Q: The target is a TNase-like domain-containing protein from Alphaproteobacteria, and the binder is an antibody Fv, numbered straight along each chain.
Target sequence: MFVLPLAGIVIGGAYGWATVPPEDTISASFPICASGARTTCVVDGDTFWLDGIKYRISDIDTPEISEPKCAWERELGQRAKYRLQSLLNGGSFGLKAGLRDADKYGRKLREVYRGGRSLGAQLIDEGLAHRWLGFKQSWCG
Starting design, heavy then light variable domain: VH: EVQLQQSGAELARPGASVKLSCKASGYTFTDSAIQWVKQRPGQGLEWIGAIIPENGRTRYIQNFKGKATLTADKSSSTAYMQLSSLASEDSAVYYCARIGGSRTGLILEYWGQGTSVTVSS VL: DIVMTQSPASLSMAIGEKVTIRCITSTDDEDDVNWYQQKPGEPPKLLISETDVLQPGVPSRFSSSGYGTDFVFTIENMLSEDVADYYCLQFDEDIGTFGGGTKLEIK

The two are predicted to dock like this:
């Protein structure tokens, strides 16, 4: 896949490059994170470690598990966590950065793709995530 | 380019209602939220509420529940705020603003020019 | 709803001085804060989103940081064009609350 444009792309390639999904080059086994050293594991529905780097899936927000506002939020947060684990373990995927590389907590901000489709969008379709609009949307009514 | 065009100034009597509009252009209306903000003369900003046109969800700060009603018309890319039971304290400039994520990873905002509402006894 | 306490309410500074504005929120969820500038007759302008992310076109003399309940907004080397009202905003989930504002003037 071209990451850089051909001569023809210089006329229309800017939008094409910005919208081109990443290649599915990442494959790893993702357990749920446990105590101790964290190298590759799922923290929750929108956060995981890969090769010692903590990632935040930038286009979504999932329900909280640690400090939920209600029991339903905790329940959905657990479902989102295991669903992300299943998705990441289900085959190769790619990561796509935007203009902002990391947040104030040092997490790398990436969208996650497989076969040209966002896995974050899939979580939204399944009712396990909200689109990130710059704030958390309530899960409690 | 992103623009939010707000409706013109309103002059109303106490007890009446007004409906303000905020027409969006230059972006996909359903990809963002529209928030509404009040500012009385010489006073600070007061957050009223927001609507997410994609799913119609509305949220209001407590002080504006029952006072403000937010709606959106996806076919015209227009958000509305109705203010009911107008009183002198409702005299203010009301802003709408687009807020939402960007494919570039940045949260961007665009503001309308504001609509003046004057409630005269 | 959040209680957002912004201080000071007004501030007079000389050109070149450092401006510091603080917002304290009633929640410790480590949610982010946005910072806005408003000049007379204009709508507010977002300067900083998500606590420390400068918006496009905002000069690097503007910055902000904070965690938990305490957030700080800074202008290094104040210029005359920085005379304005400044506001913080925080969402508790999808309900927002503005701070009371800070009127910044030239001394």
């Amino acid at each position: 896949m071209f990451v850089l444009p051909l001569a023809g792309i210089v006329i229309g390639g800017a939008y094409g490059w910005a919208t081109v999904p990443p290649e599915d080059t990442i494959s790893a086994s993702f357990p749920i994170c446990a105590s101790g050293a964290r190298t590759t594991c799922v923290v929750d529905g929108d956060t995981f470690w890969l090769d010692g780097i903590k990632y935040r899936i930038s286009d979504i927000d999932t329900p909280e598990i640690s400090e939920p506002k209600c029991a339903w939020e905790r329940e959905l947060g657990q479902r989102a966590k295991y669903r992300l684990q299943s998705l990441l373990n289900g085959g190769s995927f790619g990561l796509k950065a935007g203009l902002r590389d990391a947040d104030k907590y040092g997490r790398k901000l990436r969208e996650v793709y497989r076969g040209g489709r966002s896995l974050g969008a899939q979580l939204i379709d399944e009712g396990l995530a909200h689109r990130w609009l710059g704030f958390k949307q309530s899960w409690c009514g | 380019e992103v623009q939010l065009q707000q409706s013109g100034a309103e002059l109303a009597r106490p007890g009446a209602s007004v409906k303000l509009s905020c027409k969006a252009s230059g972006y996909t209306f359903t990809d963002s939220a529209i928030q509404w903000v009040k500012q009385r003369p010489g006073q600070g900003l007061e957050w009223i509420g927001a609507i997410i046109p994609e799913n119609g969800r509305t949220r209001y700060i407590q002080n504006f529940k029952g006072k403000a009603t937010l709606t959106a018309d996806k076919s015209s890319s227009t958000a509305y705020m109705q203010l009911s039971s107008l009183a002198s304290e409702d005299s203010a400039v009301y802003y709408c603003a687009r807020i939402g994520g960007s494919r570039t990873g940045l949260i961007l905002e665009y503001w309308g020019q504001g609509t003046s509402v004057t409630v005269s006894s | 709803d959040i209680v957002m306490t912004q201080s000071p309410a007004s501030l007079s500074m000389a050109i070149g001085e450092k401006v510091t504005i603080r917002c304290i929120t009633s929640t410790d969820d480590e949610d982010d804060v946005n910072w806005y500038q408003q000049k007379p007759g204009e709508p507010p302008k977002l300067l900083i989103s998500e606590t420390d992310v400068l918006q496009p076109g905002v000069p690097s003399r503007f910055s902000s940081s904070g965690y938990g309940t305490d957030f700080v907004f800074t202008i290094e080397n104040m210029l005359s064009e920085d005379v304005a009202d400044y506001y913080c905003l925080q969402f508790d989930e999808d309900i927002g609350t503005f701070g009371g504002g800070t009127k910044l003037e030239i001394k």
What are the verdicts on binding based on?
A: Each one rests on a score calculated from a predicted interface, and the structures are computed too, so nothing here has been measured.

Q: The first variant makes two light-chain substitutions, D29Q in CDR-L1 and D92W in CDR-L3. In the starting design both aspartates form salt bridges with the target's K69, though D29 also sits near the like-charged E67. What happens?
A: Predicted binding is reduced, so the starting design remains the working design. Neither Q29 nor W92 keeps a steady contact with the target, and the modelled pose shifts. Light D32 and T51 also lose their polar contacts with the target's K104. A likely reason is charge: two acids facing a lysine are replaced by side chains with none. The pair can't be separated here.

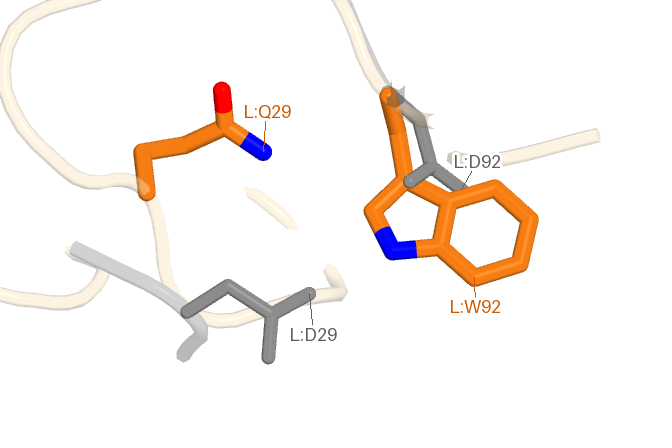
Light D29Q and D92W, with old side chains gray and new ones orange, the old binder laid onto the new pose, and no target residue close enough to be drawn in blue. In every panel, a dashed line is a polar contact in that particular model; only those that persist from model to model count as bonds in the text.

Q: Next come T51D and D52E, neighbours in CDR-L2 of the light chain. T51 hydrogen-bonds to the target's K104, and D52 forms a salt bridge with the target's R100. Does this variant change the outlook?
A: Hardly: predicted binding is about unchanged, and the substitutions are not carried forward. D51 now forms a salt bridge with the target's R100 and a hydrogen bond to the backbone of K104, while E52 pairs with K104. In exchange, light E50 loses its own salt bridge with R100. The charge pairs seem to be reshuffled rather than added to, which may be why the result is level.

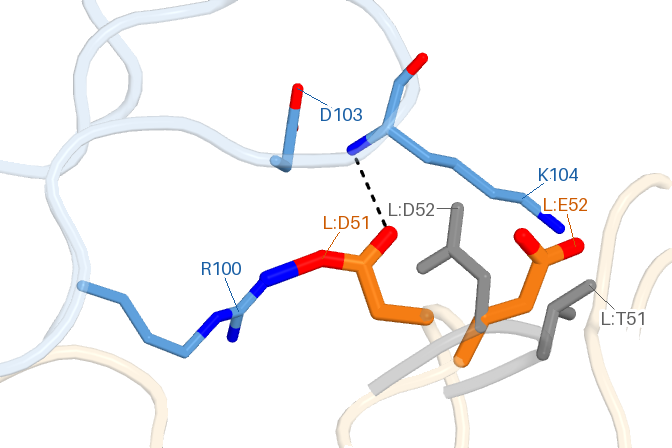
Light T51D and D52E beside target residues R100, D103 and K104.

Q: What about heavy G101F in CDR-H3 together with light D94E in CDR-L3? Heavy G101 only grazes the target's W132 and L133. Light D94 lies against F135 and Q137, and it hydrogen-bonds to the backbone of S138 and, through its own backbone, to that of K136.
A: This variant is predicted to diminish binding, and the working design stays as it was. F101 rests on the target's G134, but heavy I107 gives up its contact there. E94 keeps its bond to the backbone of S138 and loses the backbone pairing with K136. Glutamate is longer than aspartate, so it may fit less well in this spot, although F101 could equally be responsible.

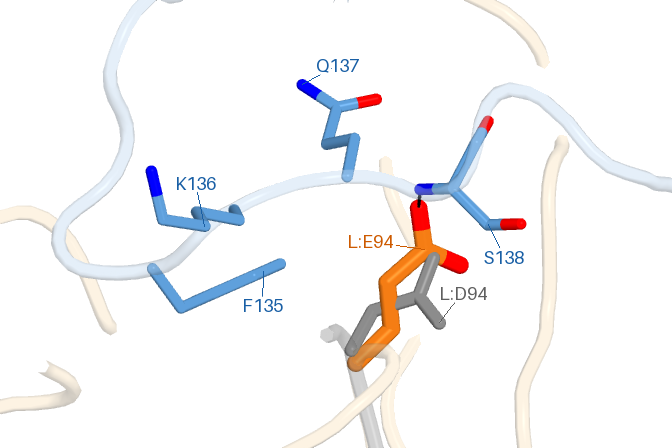
Light D94E beside target residues F135, K136, Q137 and S138.

Q: Then heavy S32Y in CDR-H1 with heavy G101S in CDR-H3. Both old residues make only slight contact with the target's L133, and G101 also brushes W132. Is the effect small as well?
A: No, the modelled interaction gets much weaker, and both substitutions are dropped. The predicted placement of this complex is too uncertain for the new contacts of Y32 or S101 to be read. Tyrosine is far bulkier than serine and might crowd the site, but the contacts can't confirm that or show which substitution matters.

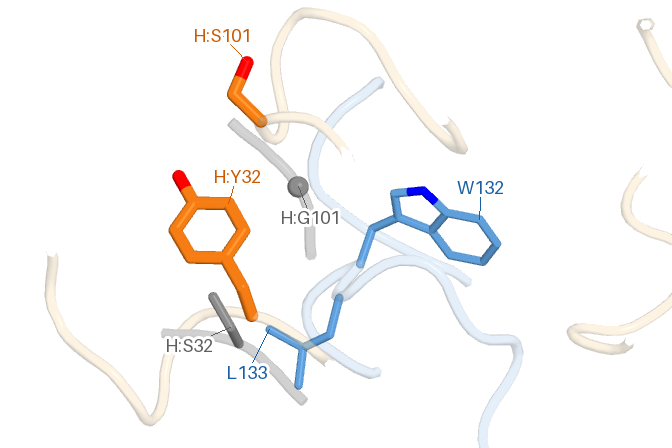
Heavy S32Y and G101S beside target residues W132 and L133.

Q: The following variant returns to the light chain with D29G and T51V. D29 pairs with the target's K69, near E67, and T51 hydrogen-bonds to K104. How does it fare?
A: Predicted binding is reduced, and the working design is still the starting one. G29 has no steady contact with the target, and V51 touches K104 only lightly. Light D32 loses its salt bridge with K104 as well. The likely cause is lost charge and polarity opposite two lysines, with the share of each substitution unknown.

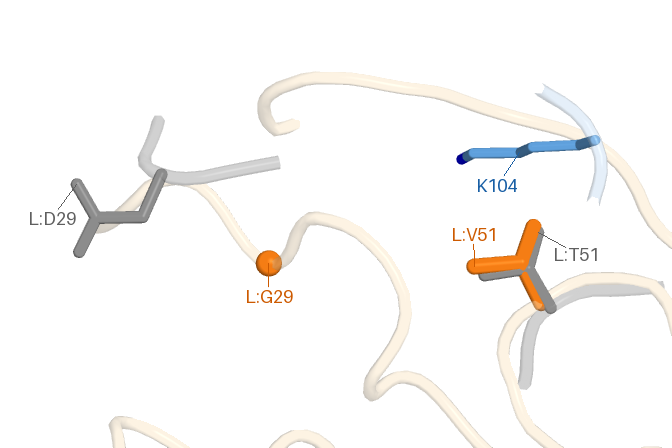
Light D29G and T51V beside target residue K104, with the old binder laid onto the new pose.

Q: Now a single substitution, heavy G100P in CDR-H3. The old glycine makes only faint contact with the target's L133. What does proline do?
A: It is predicted to boost binding, and G100P joins the working design. P100 itself adds little, brushing L133 and G134. Elsewhere, heavy D31 forms a salt bridge with the target's R131 and heavy I52 reaches F135, while heavy I107 leaves G134. Proline is more rigid than glycine and may steady the loop, but the contacts don't show this directly.

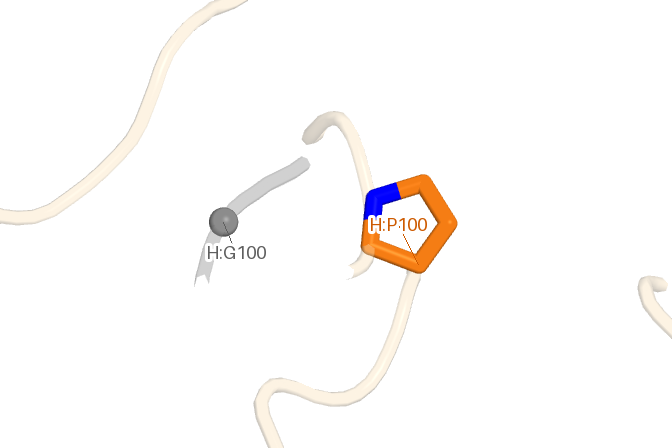
Heavy G100P, with the old binder laid onto the new pose and no target residue close enough to be drawn.

Q: Three substitutions are made together on that design: heavy E54R in CDR-H2, heavy G101S in CDR-H3 and light D92Y in CDR-L3. E54 forms a salt bridge with the target's R131, G101 lightly touches G134, and D92 pairs with K69. What is the verdict?
A: Predicted binding is improved, and all three are carried forward. R54 lies against R131 despite the like charges, S101 hydrogen-bonds to W132, and Y92 rests on K69. Light E93 now forms the salt bridge with K69, whereas heavy D31 loses its own with R131. The new polar contact at S101 and the aromatic ring beside K69 may both help, but no single substitution can take the credit.

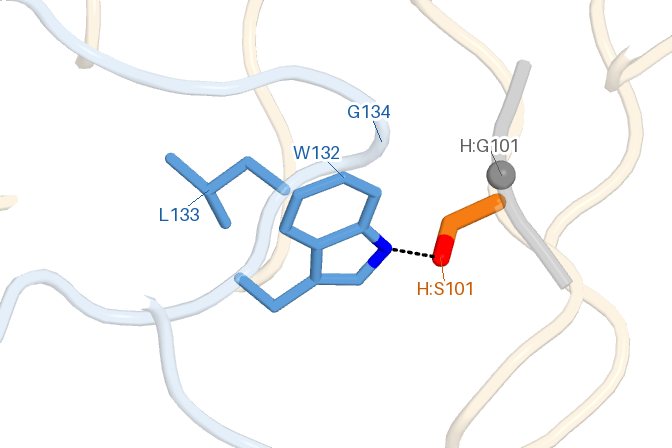
Heavy G101S beside target residues W132, L133 and G134.

Q: Another triple, all in the heavy chain: D31Y in CDR-H1, R54Q in CDR-H2 and I99M in CDR-H3. D31 just reaches the target's L133, R54 lies along R131, and I99 sits against F135. Where does this lead?
A: To a large drop: the modelled interaction gets far weaker, and none of the three is kept. Yet the listed contacts barely change. Y31 still grazes L133, M99 still meets F135, and Q54 touches R131 only lightly. These contacts don't explain so large a loss, nor do they say which substitution causes it.

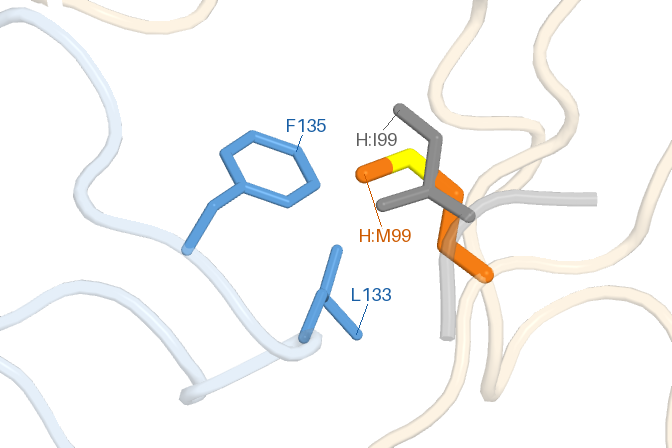
Heavy I99M beside target residues L133 and F135.

Q: What if heavy R54E, heavy T104D and light D94E are combined? R54 rests on the target's R131. T104, in CDR-H3, touches S58 and D59. D94 contacts F135, Q137 and S138 and shares a backbone pairing with K136.
A: This variant is predicted to diminish binding, so the working design is unchanged. D104 loses steady contact with the target, perhaps because its negative charge is unwelcome near D59. E94 again lacks the backbone pairing with K136, and heavy S101 loses its hydrogen bond to W132. E54 touches R131 only lightly, though heavy D31 regains a salt bridge there. The three effects remain entangled.

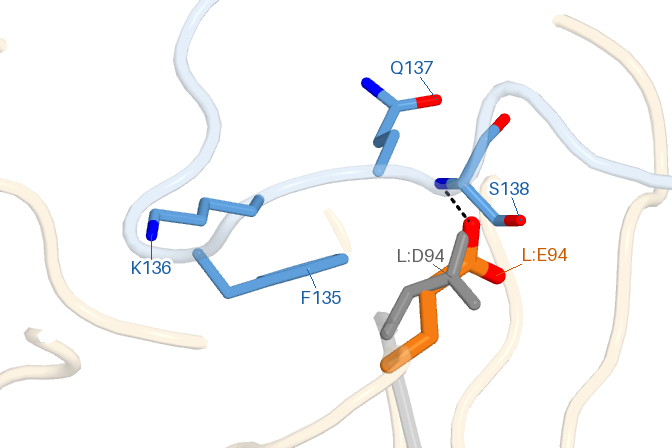
Light D94E beside target residues F135, K136, Q137 and S138.

Q: Consider heavy D31I in CDR-H1 with heavy S102R in CDR-H3. D31 lightly touches the target's L133, and S102 hydrogen-bonds to the target's R100.
A: Predicted binding is reduced by a wide margin, and both substitutions are left out. I31 still only grazes L133. R102 gives up the bond to R100 and lies on W132, close to the target's R56. Placing a positive side chain near another positive one is a plausible cost, but D31I may contribute too.

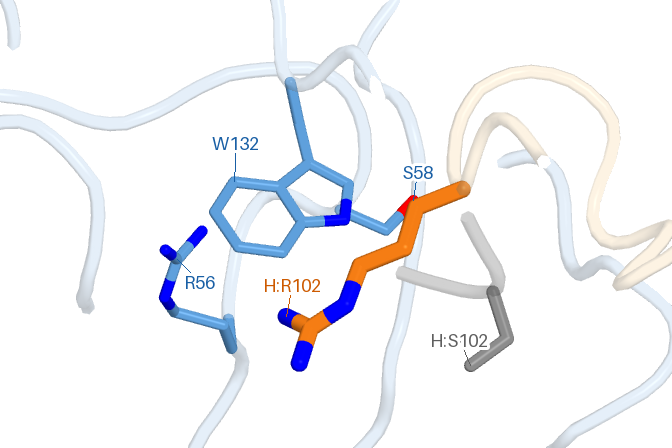
Heavy S102R beside target residues R56, S58 and W132, with the old binder laid onto the new pose.

Q: Two acids enter CDR-H3 next, heavy S101D and heavy L106E. S101 hydrogen-bonds to the target's W132, and L106 makes slight contact with L99. Does the charge matter?
A: Not visibly, since predicted binding is about unchanged and the working design keeps S101 and L106. D101 retains the hydrogen bond to W132 and also meets L133 and G134, while E106 lies against L99. The extra contacts bring no predicted gain, and nothing in them explains why.

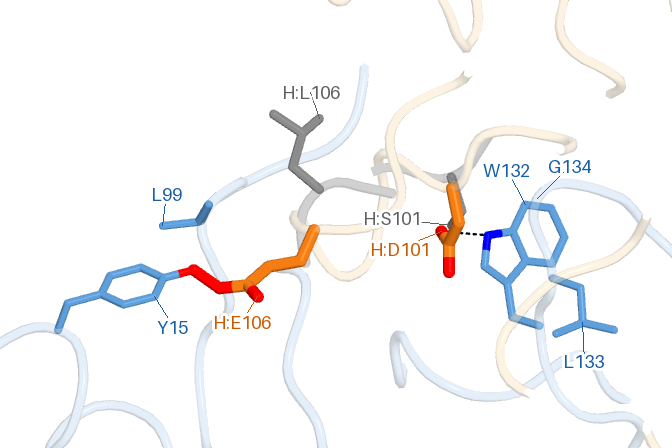
Heavy S101D and L106E beside target residues Y15, L99, W132, L133 and G134.

Q: A single light-chain substitution follows, D32N in CDR-L1. The aspartate forms a salt bridge with the target's K104. Can asparagine, nearly the same size, stand in?
A: Apparently not: the modelled interaction gets weaker, and D32 stays. N32 has no steady contact with the target. Light D29 also loses its contacts with K69 and K136. Light E30 pairs with the target's R56 but comes close to the like-charged D61 and E64. With size nearly constant, the missing negative charge opposite K104 is the likely reason.

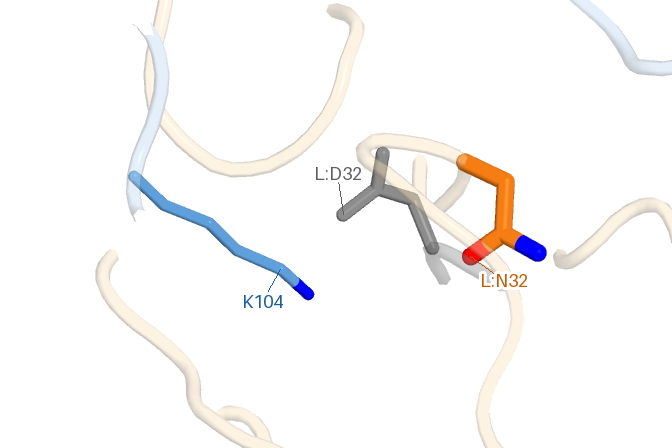
Light D32N beside target residue K104.

Q: Heavy T104P and heavy L108K come together in CDR-H3. T104 touches the target's S58 and D59, and L108 has no steady contact. What changes?
A: Predicted binding is improved, and both substitutions enter the working design. P104 keeps S58 and D59 and adds E111, while K108 still has no steady contact with the target. Heavy R103 is also no longer close to the like-charged R107 of the target. An uncharged proline may suit this surface near two acids, but L108K can't be ruled out as a contributor.

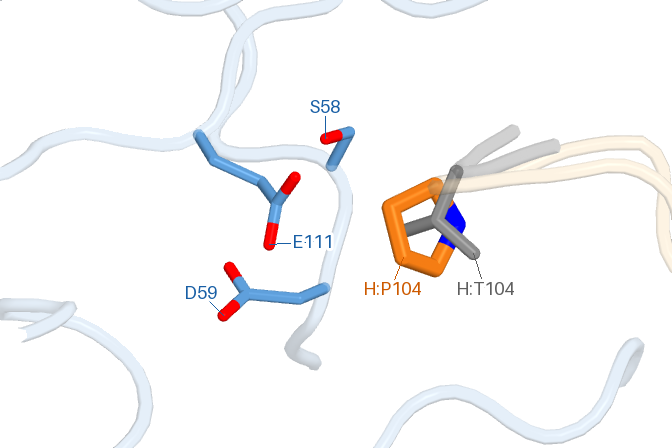
Heavy T104P beside target residues S58, D59 and E111.

Q: Heavy R54E is now tried alone. R54, in CDR-H2, lies against the target's R131, like charge to like. Does reversing the charge help?
A: Predicted binding is about unchanged, so R54 is retained. E54 does form a salt bridge with R131, and so does heavy D31. Heavy T30 adds a backbone hydrogen bond to R131, and light E50 a hydrogen bond to W132. On charge alone a gain would seem likely, and the contacts don't explain its absence.

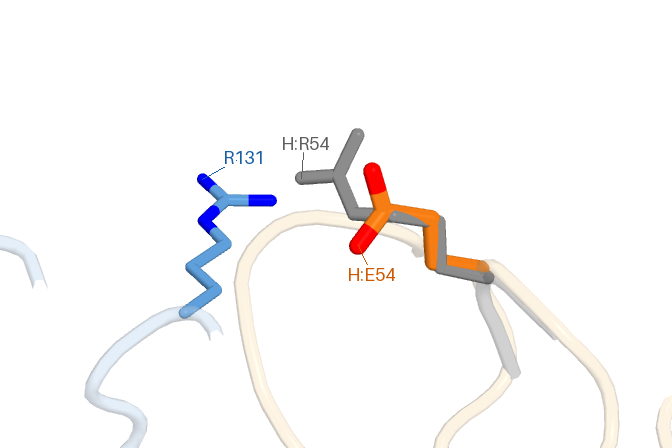
Heavy R54E beside target residue R131.

Q: And heavy S32R in CDR-H1 with heavy I99V in CDR-H3? S32 only brushes the target's L133, while I99 sits against F135.
A: This variant is predicted to diminish binding, and neither substitution is adopted. R32 grazes W132 and L133, V99 still meets F135, and heavy R54 no longer rests on R131. Valine is smaller than isoleucine and may cover F135 less fully, but R32 could also be at fault.

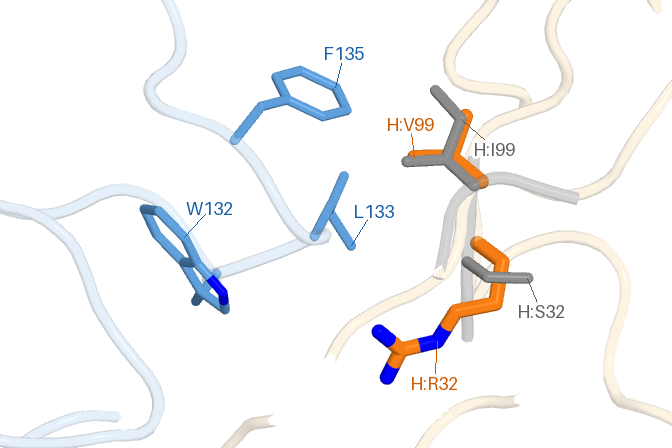
Heavy S32R and I99V beside target residues W132, L133 and F135.

Q: Which design stands as the overall best?
A: It is the working design carrying heavy E54R, G100P, G101S, T104P and L108K, plus light D92Y. Its predicted binding is far better than that of the starting design, and its modelled interface is confident.
Final design, heavy then light variable domain: VH: EVQLQQSGAELARPGASVKLSCKASGYTFTDSAIQWVKQRPGQGLEWIGAIIPRNGRTRYIQNFKGKATLTADKSSSTAYMQLSSLASEDSAVYYCARIPSSRPGLIKEYWGQGTSVTVSS VL: DIVMTQSPASLSMAIGEKVTIRCITSTDDEDDVNWYQQKPGEPPKLLISETDVLQPGVPSRFSSSGYGTDFVFTIENMLSEDVADYYCLQFYEDIGTFGGGTKLEIK

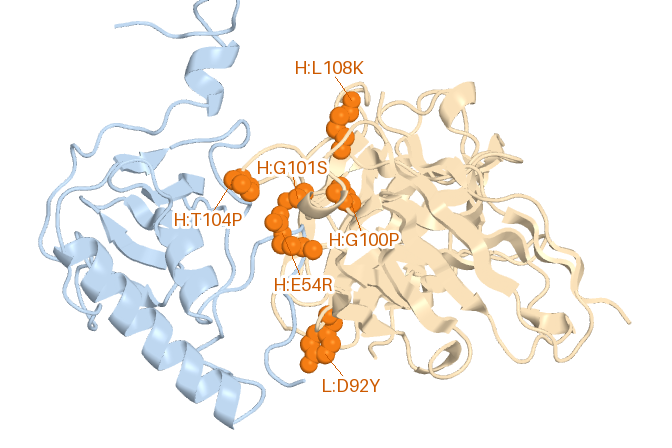
The whole final complex, with the target pale blue, the binder pale orange, and the side chains that differ from the start shown as orange spheres.

Q: What, then, does this target want from a binder?
A: The predictions favor a light chain that presents acids to the target's basic patch of K69, R100 and K104. D32 is the clearest case, because D32N alone weakens the modelled interaction. D29 faces K69, and both variants that replace it do worse, though always alongside another substitution. E50 and D52 pair with R100, but the near-neutral swap at 51 and 52 suggests some freedom in how the charges are arranged. At light 92, tyrosine beside K69 belongs to an improved variant, while tryptophan belongs to a weaker one.

Around F135, the final model uses heavy A33, I52 and I99 with light F91. Keeping isoleucine at heavy 99 is the safer choice, since methionine and valine both appear in weaker variants. Light D94 is best left as aspartate, because glutamate twice accompanies a loss, again in mixed variants.

In CDR-H3, proline at heavy 100 has the firmest support, as it improves predicted binding alone. Proline at 104 suits the surface of S58, D59 and E111 better than aspartate seems to. Small, polar S101 and S102 reach W132 and R100 in the final model, although aspartate at 101 looks tolerable. Heavy 54 accepts arginine or glutamate about equally.

What to avoid, with the doubt that mixed variants leave, is removing acids that face the lysines, adding an acid beside D59 or an arginine at heavy 102 near R56, and replacing heavy D31 or S32, whose changes appear only in weaker variants. More contacts alone are no guarantee: several variants gain them without any predicted benefit.